The target was the phage XkdN-like tail assembly chaperone protein (TAC).

Target sequence: MIKGQTKSGFKYEIEEKRLENYELMEVISKVDSQPLLLPKVIDLLLGEDADKLKDHVRDEDGIVSAEKLFGEIEEIFASQTQVKN

Starting nanobody, numbered sequentially: EVQLVESGGGLVQPGGSLRLSCAASGFDLFKYDTIGWVRRAPGKGEELVARIRLIDGVTSYADSVKGRFTISADISKNTAYLQMNSLRVEDTAVYYCARGPFSFGSFSGYFDYWGQGTLVTVSS

The two are predicted to dock like this:
Amino acid sequence: MIKGQTKSGFKYEIEEKRLENYELMEVISKVDSQPLLLPKVIDLLLGEDADKLKDHVRDEDGIVSAEKLFGEIEEIFASQTQVKN
Amino acid sequence: EVQLVESGGGLVQPGGSLRLSCAASGFDLFKYDTIGWVRRAPGKGEELVARIRLIDGVTSYADSVKGRFTISADISKNTAYLQMNSLRVEDTAVYYCARGPFSFGSFSGYFDYWGQGTLVTVSS
């Protein structure tokens, strides 16, 4: 289980097997040309916590910014860098 | 220690080819990493030459090198490459390998690990 927090304060817990999921890898390769696939990336990465991320980035007018969602996901991936000694 | 080690630079005539290698040492390349090649010519700023997103192999190139340079990576060998063809005198620079986190789209991310550089000189 991978646990962390983004700079904006979103706390996440991700099963490590989700990062090995071929469907996640496949959808990520398509989202740049098919932005409507972003919800699928979020679901495959976060599962039931996907709605929590959307609520976290929702502004005062109820708008969920795709740009902010992309940024949060990028931070989550950035925290997975492994260093060995 | 954690480092990126470039190799394959040297002196080549215009129109020639070189293949640069970038080996990760002290860490493993992660499938959600991005690897880039940045060059700095004497007296000039840095130019991002090429970038590859490891998870899916999506690449981006500077206009100055499109069609001539090819970036690739082999995660199992912990190494990235830059194949440089049809070299020109203006390609003369120190070439740095760099690594950064995954980024969507046109590679607006940053690099947090850098190599020491390898010199490429294109001259008659």

All structures and outcomes here were computed from predicted interfaces, not measured.

The first design combined D28T and K31I in CDR1 with R99E and F107S in CDR3. The starting nanobody had no reliable pose from which to read contacts. The design came out ahead in the prediction and became the incumbent. Ile31 grazed target Met25 and the other new residues made no lasting contact, leaving the gain unexplained.

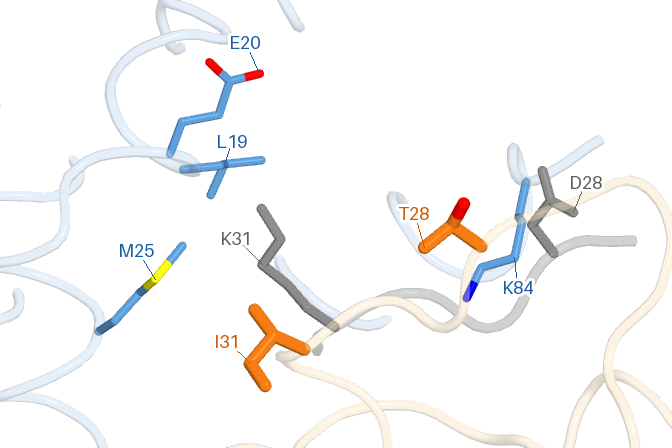
K31I and D28T near target Leu19, Glu20, Met25 and Lys84, with old side chains gray, new ones orange and target residues blue. Each close-up shows one of several predicted models, with close polar atoms joined by dashes; the text goes by what most predictions agree on, which may be fewer bonds.

V58A in CDR2 and Y113F in CDR3 replaced two residues that had no consistent target partner. The pair was superior by the score and was kept. Phe113 lay against target Lys84, while Ala58 made no lasting contact. The added packing may have helped, but neither mutation was tested alone.

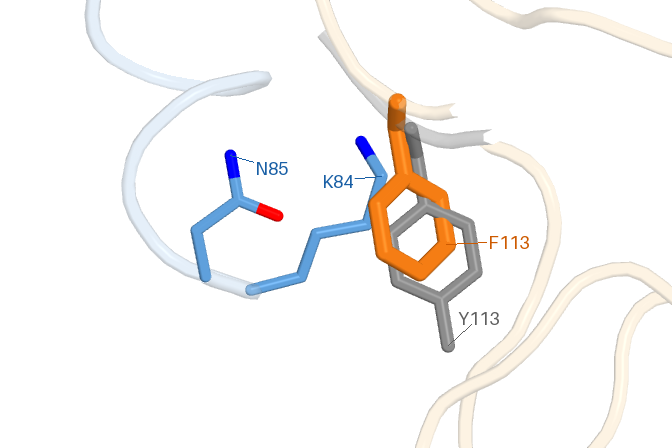
Y113F beside target Lys84 and Asn85.

F27V, Y32W, I55W and E99W came together. Binder Tyr32 had hydrogen-bonded to the backbone of target Leu19 and packed against target Leu19, Leu24, Ile28 and Phe77. Ile55 had touched target Met25, while Phe27 and Glu99 had met target Lys84, the glutamate through a salt bridge. The design fell far behind in the prediction and could not be placed reliably. Three tryptophans may have crowded the interface, though no single mutation could be blamed.

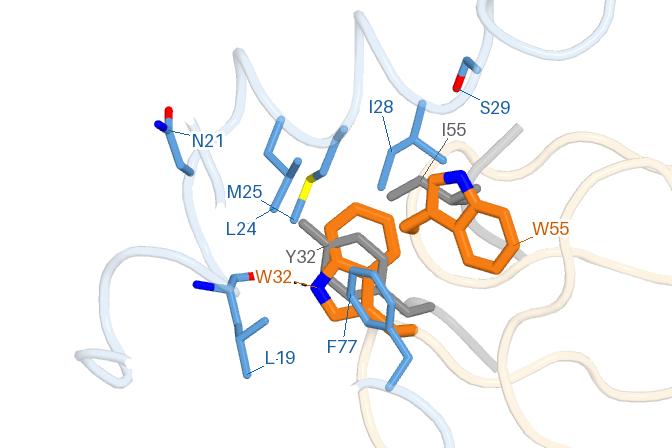
Y32W and I55W among target Leu19, Leu24, Met25, Ile28 and Phe77.

Another design carried F30D, Y32T, S103T and G105D. Binder Phe30 had rested on target Leu19 and Gln80, and Tyr32 on its hydrophobic patch. Ser103 had brushed target Glu74, and the Gly105 backbone had hydrogen-bonded to target Asp32. The set was predicted to destabilize the complex severely, and no dependable pose emerged. Losing two aromatic rings, or placing a carboxylate beside target Asp32, could have been responsible.

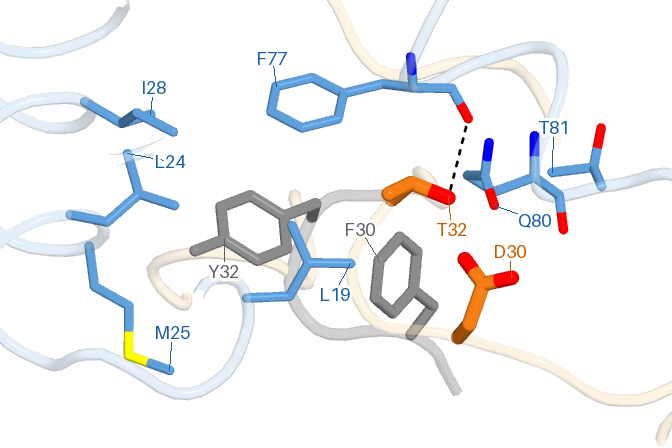
Y32T and F30D with target Leu19, Ile28, Phe77 and Gln80.

F30V and Y32S changed the same aromatics, alongside D56N and G100A. Asp56 had leaned on target Ser29, and Gly100 had just reached target Thr81. This design was far inferior by the score and lacked a credible pose. Valine and serine were perhaps too small to cover the surface under the rings.

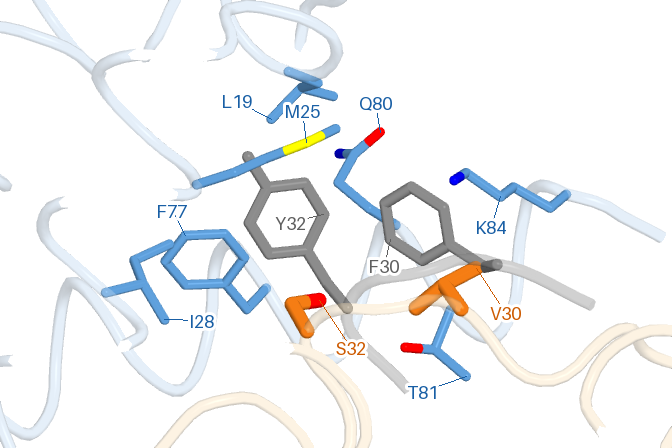
Y32S and F30V with target Leu19, Ile28, Phe77 and Gln80.

R53K altered the CDR2 arginine that formed a salt bridge with target Asp32. It came out behind in the prediction. Lys53 kept the bridge and binder Tyr32 gained target Met25, but binder Phe104 lost target Ile28. Charge alone seemed insufficient, and arginine's longer reach and broader head may have positioned the loops better.

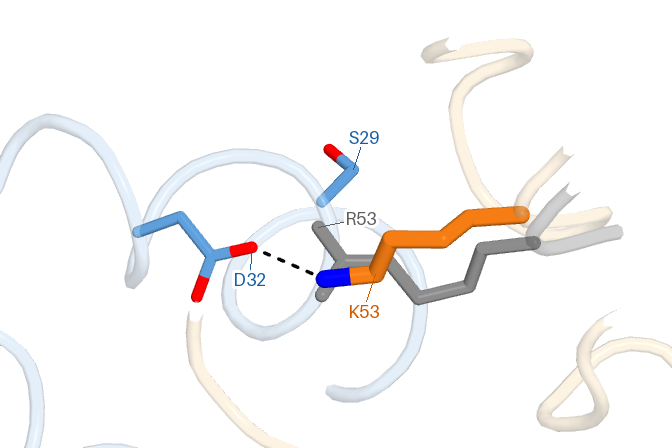
R53K next to target Ser29 and Asp32.

I31Y and Y32M changed neighbors in CDR1, where Ile31 had skimmed target Met25 and Tyr32 had supplied both packing and a hydrogen bond. Strong destabilization of the complex was predicted, with no trustworthy pose. Methionine's lack of a ring and hydroxyl was a plausible cause, although the bulkier Tyr31 could have contributed.

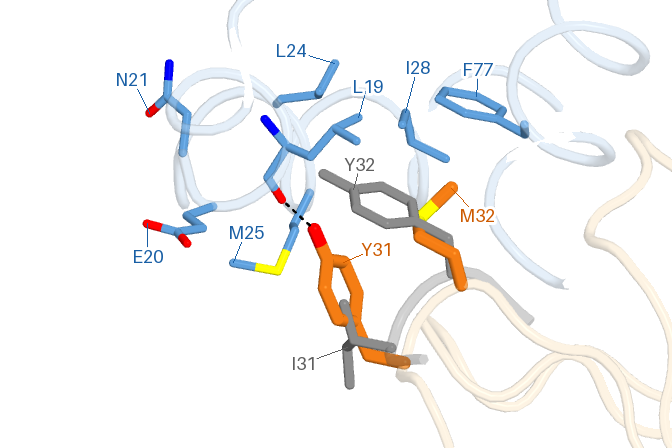
Y32M and I31Y near target Leu19, Leu24, Met25, Ile28 and Phe77.

G100A was then tried alone, at the CDR3 glycine that lightly touched target Thr81. It was predicted to stabilize the complex and joined the incumbent. Ala100 had no persistent contact itself. However, binder Val2 and Phe27 now packed against target Gln82, and Gly26 formed a backbone-to-backbone hydrogen bond with target Asn85. Target Lys84 lost its Phe27 contact and Glu99 salt bridge, and Phe104 left target Ile28. The methyl group may have restricted the loop and shifted how the nanobody sat.

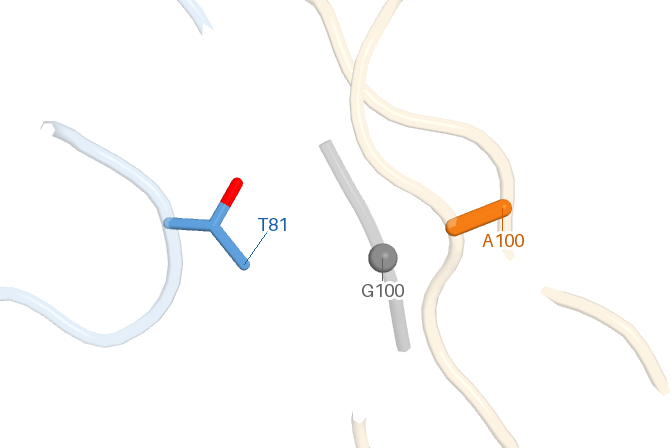
G100A beside target Thr81.

F30L replaced the CDR1 ring that now lay against target Leu19, Phe77 and Gln80. The design trailed far behind in the prediction and had no reliable placement. Leucine preserved hydrophobicity, which suggested that the site also needed phenylalanine's size or flat shape.

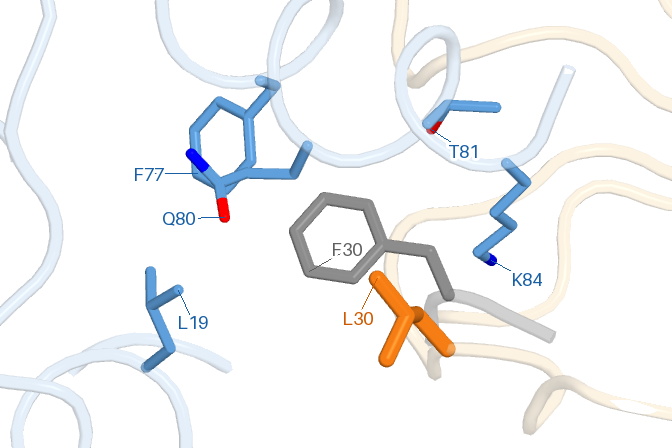
F30L among target Leu19, Phe77 and Gln80.

F30M offered the same three target residues a flexible side chain in place of the ring. It proved far inferior by the score. Met30 only grazed target Gln80 and Lys84, and the contacts of Val2, Gly26 and Phe27 with target Gln82 and Asn85 disappeared. The ring probably anchored this side of the interface.

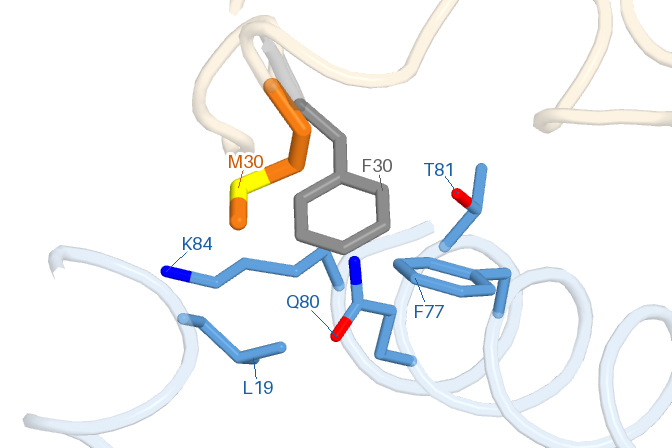
F30M with target Leu19, Phe77, Gln80 and Lys84.

T28D restored the starting aspartate where Thr28 had hydrogen-bonded to target Asn85 through both backbone and side chain. The reversion was predicted to destabilize the complex greatly. Asp28 merely brushed target Gln82, while Val2 lost that residue and Gly26 lost its bond to target Asn85. Threonine's hydroxyl, which unlike a carboxylate can donate a hydrogen bond, likely helped hold the end of the target chain.

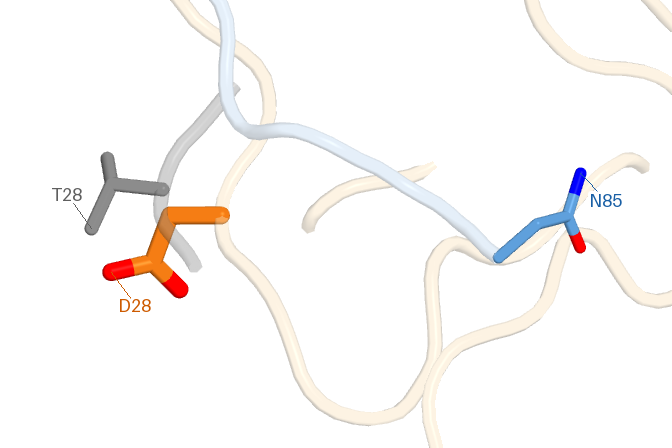
T28D beside target Asn85.

Y32I removed the tyrosine that bonded to the target Leu19 backbone and contacted target Leu19, Leu24, Met25, Ile28 and Phe77. The prediction put it far behind, without a convincing pose. This single mutation showed that Tyr32 mattered in itself, presumably because it combined a broad ring with a well-placed hydroxyl.

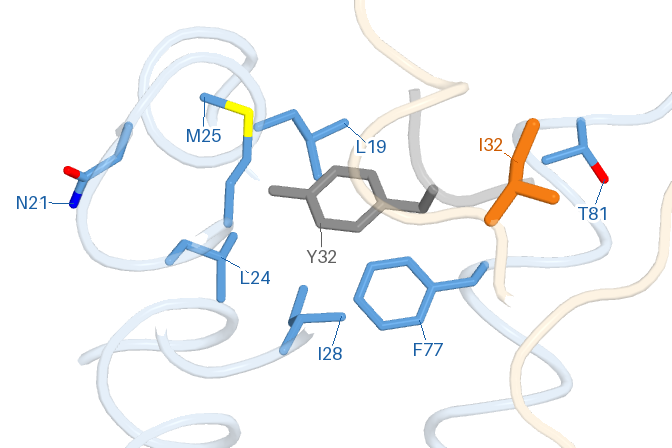
Y32I among target Leu19, Leu24, Met25, Ile28 and Phe77.

F113Y returned the starting tyrosine to CDR3, where Phe113 now rested on target Gln82. It was superior by the score and was carried forward. Tyr113 reached both Thr81 and Gln82 of the target, and binder Pro101 also gained target Thr81. The opposite mutation had been accepted earlier, so either the preference changed with the surrounding contacts or V58A had driven that earlier gain.

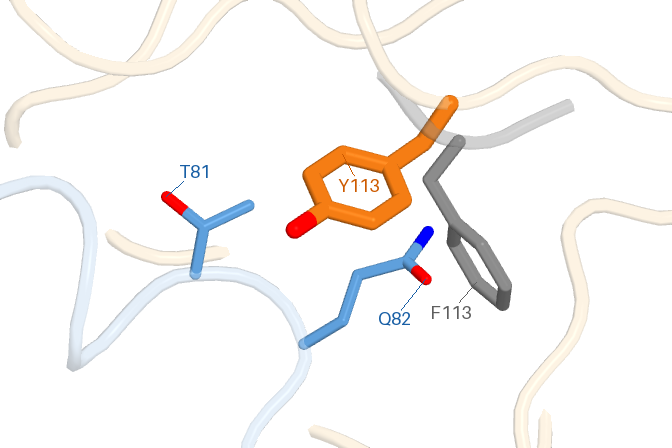
F113Y next to target Thr81 and Gln82.

F102E put a carboxylate in place of the CDR3 ring that contacted target Ile28 and Phe77. The design came out far behind in the prediction, and its pose was uncertain. Burying a charge against these nonpolar side chains was probably costly, as was losing the ring's packing.

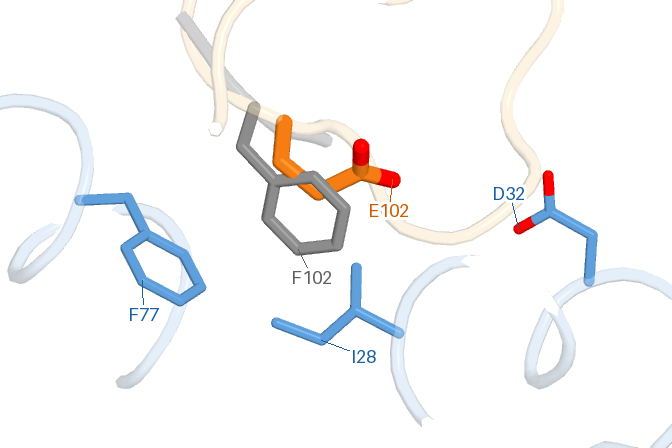
F102E near target Ile28, Asp32 and Phe77.

E99R brought back the starting arginine where Glu99 had packed against target Thr81 and hydrogen-bonded to target Gln82. It was predicted to destabilize the complex markedly. Arg99 bonded to target Thr81 and the target Ala78 backbone, and Phe102 gained target Val31. However, Val2, Gly26 and Phe27 lost contacts with target Lys84, Asn85 and Gln82, respectively. The longer, positive side chain apparently made local bonds at the expense of the hold on the target's terminal loop.

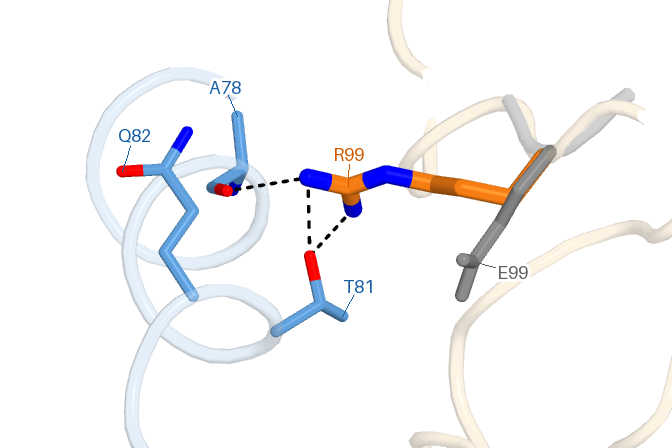
E99R with target Ala78, Thr81 and Gln82.

F30N was paired with S103P. Phe30 had covered target Leu19, Phe77 and Gln80, and Ser103 had by now formed a hydrogen bond with target Glu74. By the score the pair was far inferior, and no clear pose was found. Asparagine removed the ring, while proline removed a hydroxyl and constrained the backbone, so either could have done the damage.

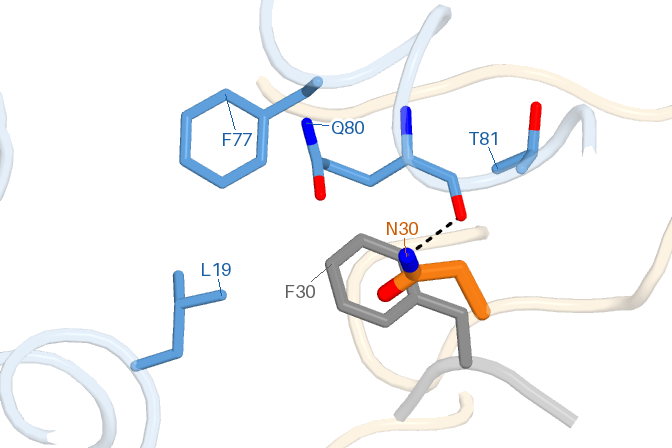
F30N among target Leu19, Phe77 and Gln80.

E99F and F104I both changed CDR3. Glu99 had engaged target Thr81 and Gln82. Phe104 had nestled among target Val31, Leu38, Phe70, Ile73 and Glu74, with its backbone bonded to that glutamate. The design landed far behind in the prediction and could not be positioned with confidence. The loss of a polar partner for target Gln82 and the smaller side chain at 104 were both possible causes.

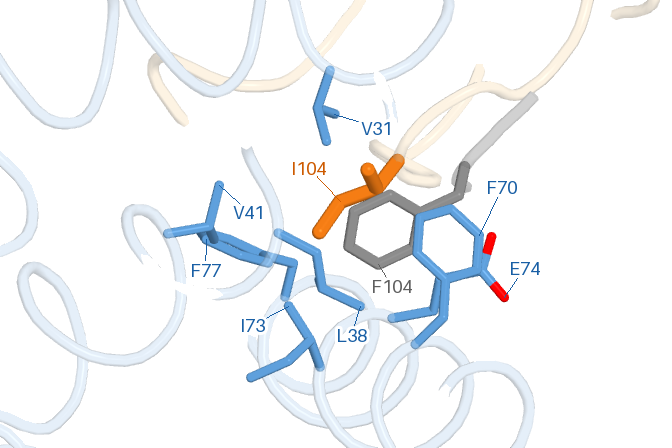
F104I among target Val31, Leu38, Phe70, Ile73 and Glu74.

F104I alone replaced the ring in that same pocket. It was predicted to destabilize the complex substantially. Ile104 kept the backbone bond and its packing with target Phe70 and Glu74, but missed target Val31, Leu38 and Ile73. Contacts from Val2, Gly26 and Thr28 to the target's terminal loop were also lost. Isoleucine seemed too short to fill the pocket.

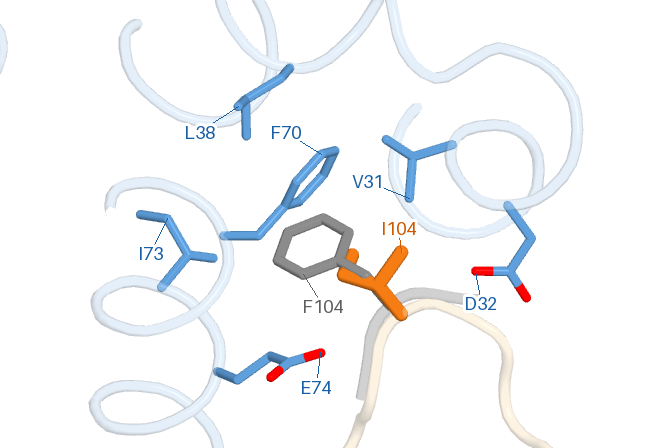
F104I with target Val31, Asp32, Leu38, Phe70, Ile73 and Glu74.

The best design overall was the incumbent produced by F113Y. It carried D28T, K31I, V58A, R99E, G100A and F107S, and came out far ahead of the start in the prediction.

Final sequence: EVQLVESGGGLVQPGGSLRLSCAASGFTLFIYDTIGWVRRAPGKGEELVARIRLIDGATSYADSVKGRFTISADISKNTAYLQMNSLRVEDTAVYYCAEAPFSFGSSSGYFDYWGQGTLVTVSS

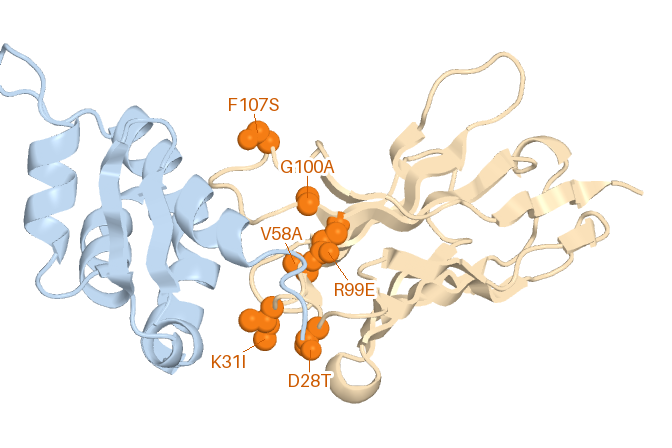
The final complex, with the target pale blue, the binder pale orange and side chains that differ from the start as orange spheres.

The predictions favored a binder that covered the target's hydrophobic helical surface with aromatic rings: Phe30, Phe102, Phe104 and Tyr32, which also bonded to the target backbone. Around these, the favored design paired Arg53 with target Asp32 and Ser103 with target Glu74. At the target's terminal loop, the predictions preferred Thr28 for target Asn85, and Glu99 and Tyr113 for target Thr81 and Gln82, with alanine over glycine at binder position 100. They disfavored replacing the four central rings, even with hydrophobic side chains at 30, 32 or 104. They also went against an acid at 28 or 102, lysine at 53 and arginine at 99.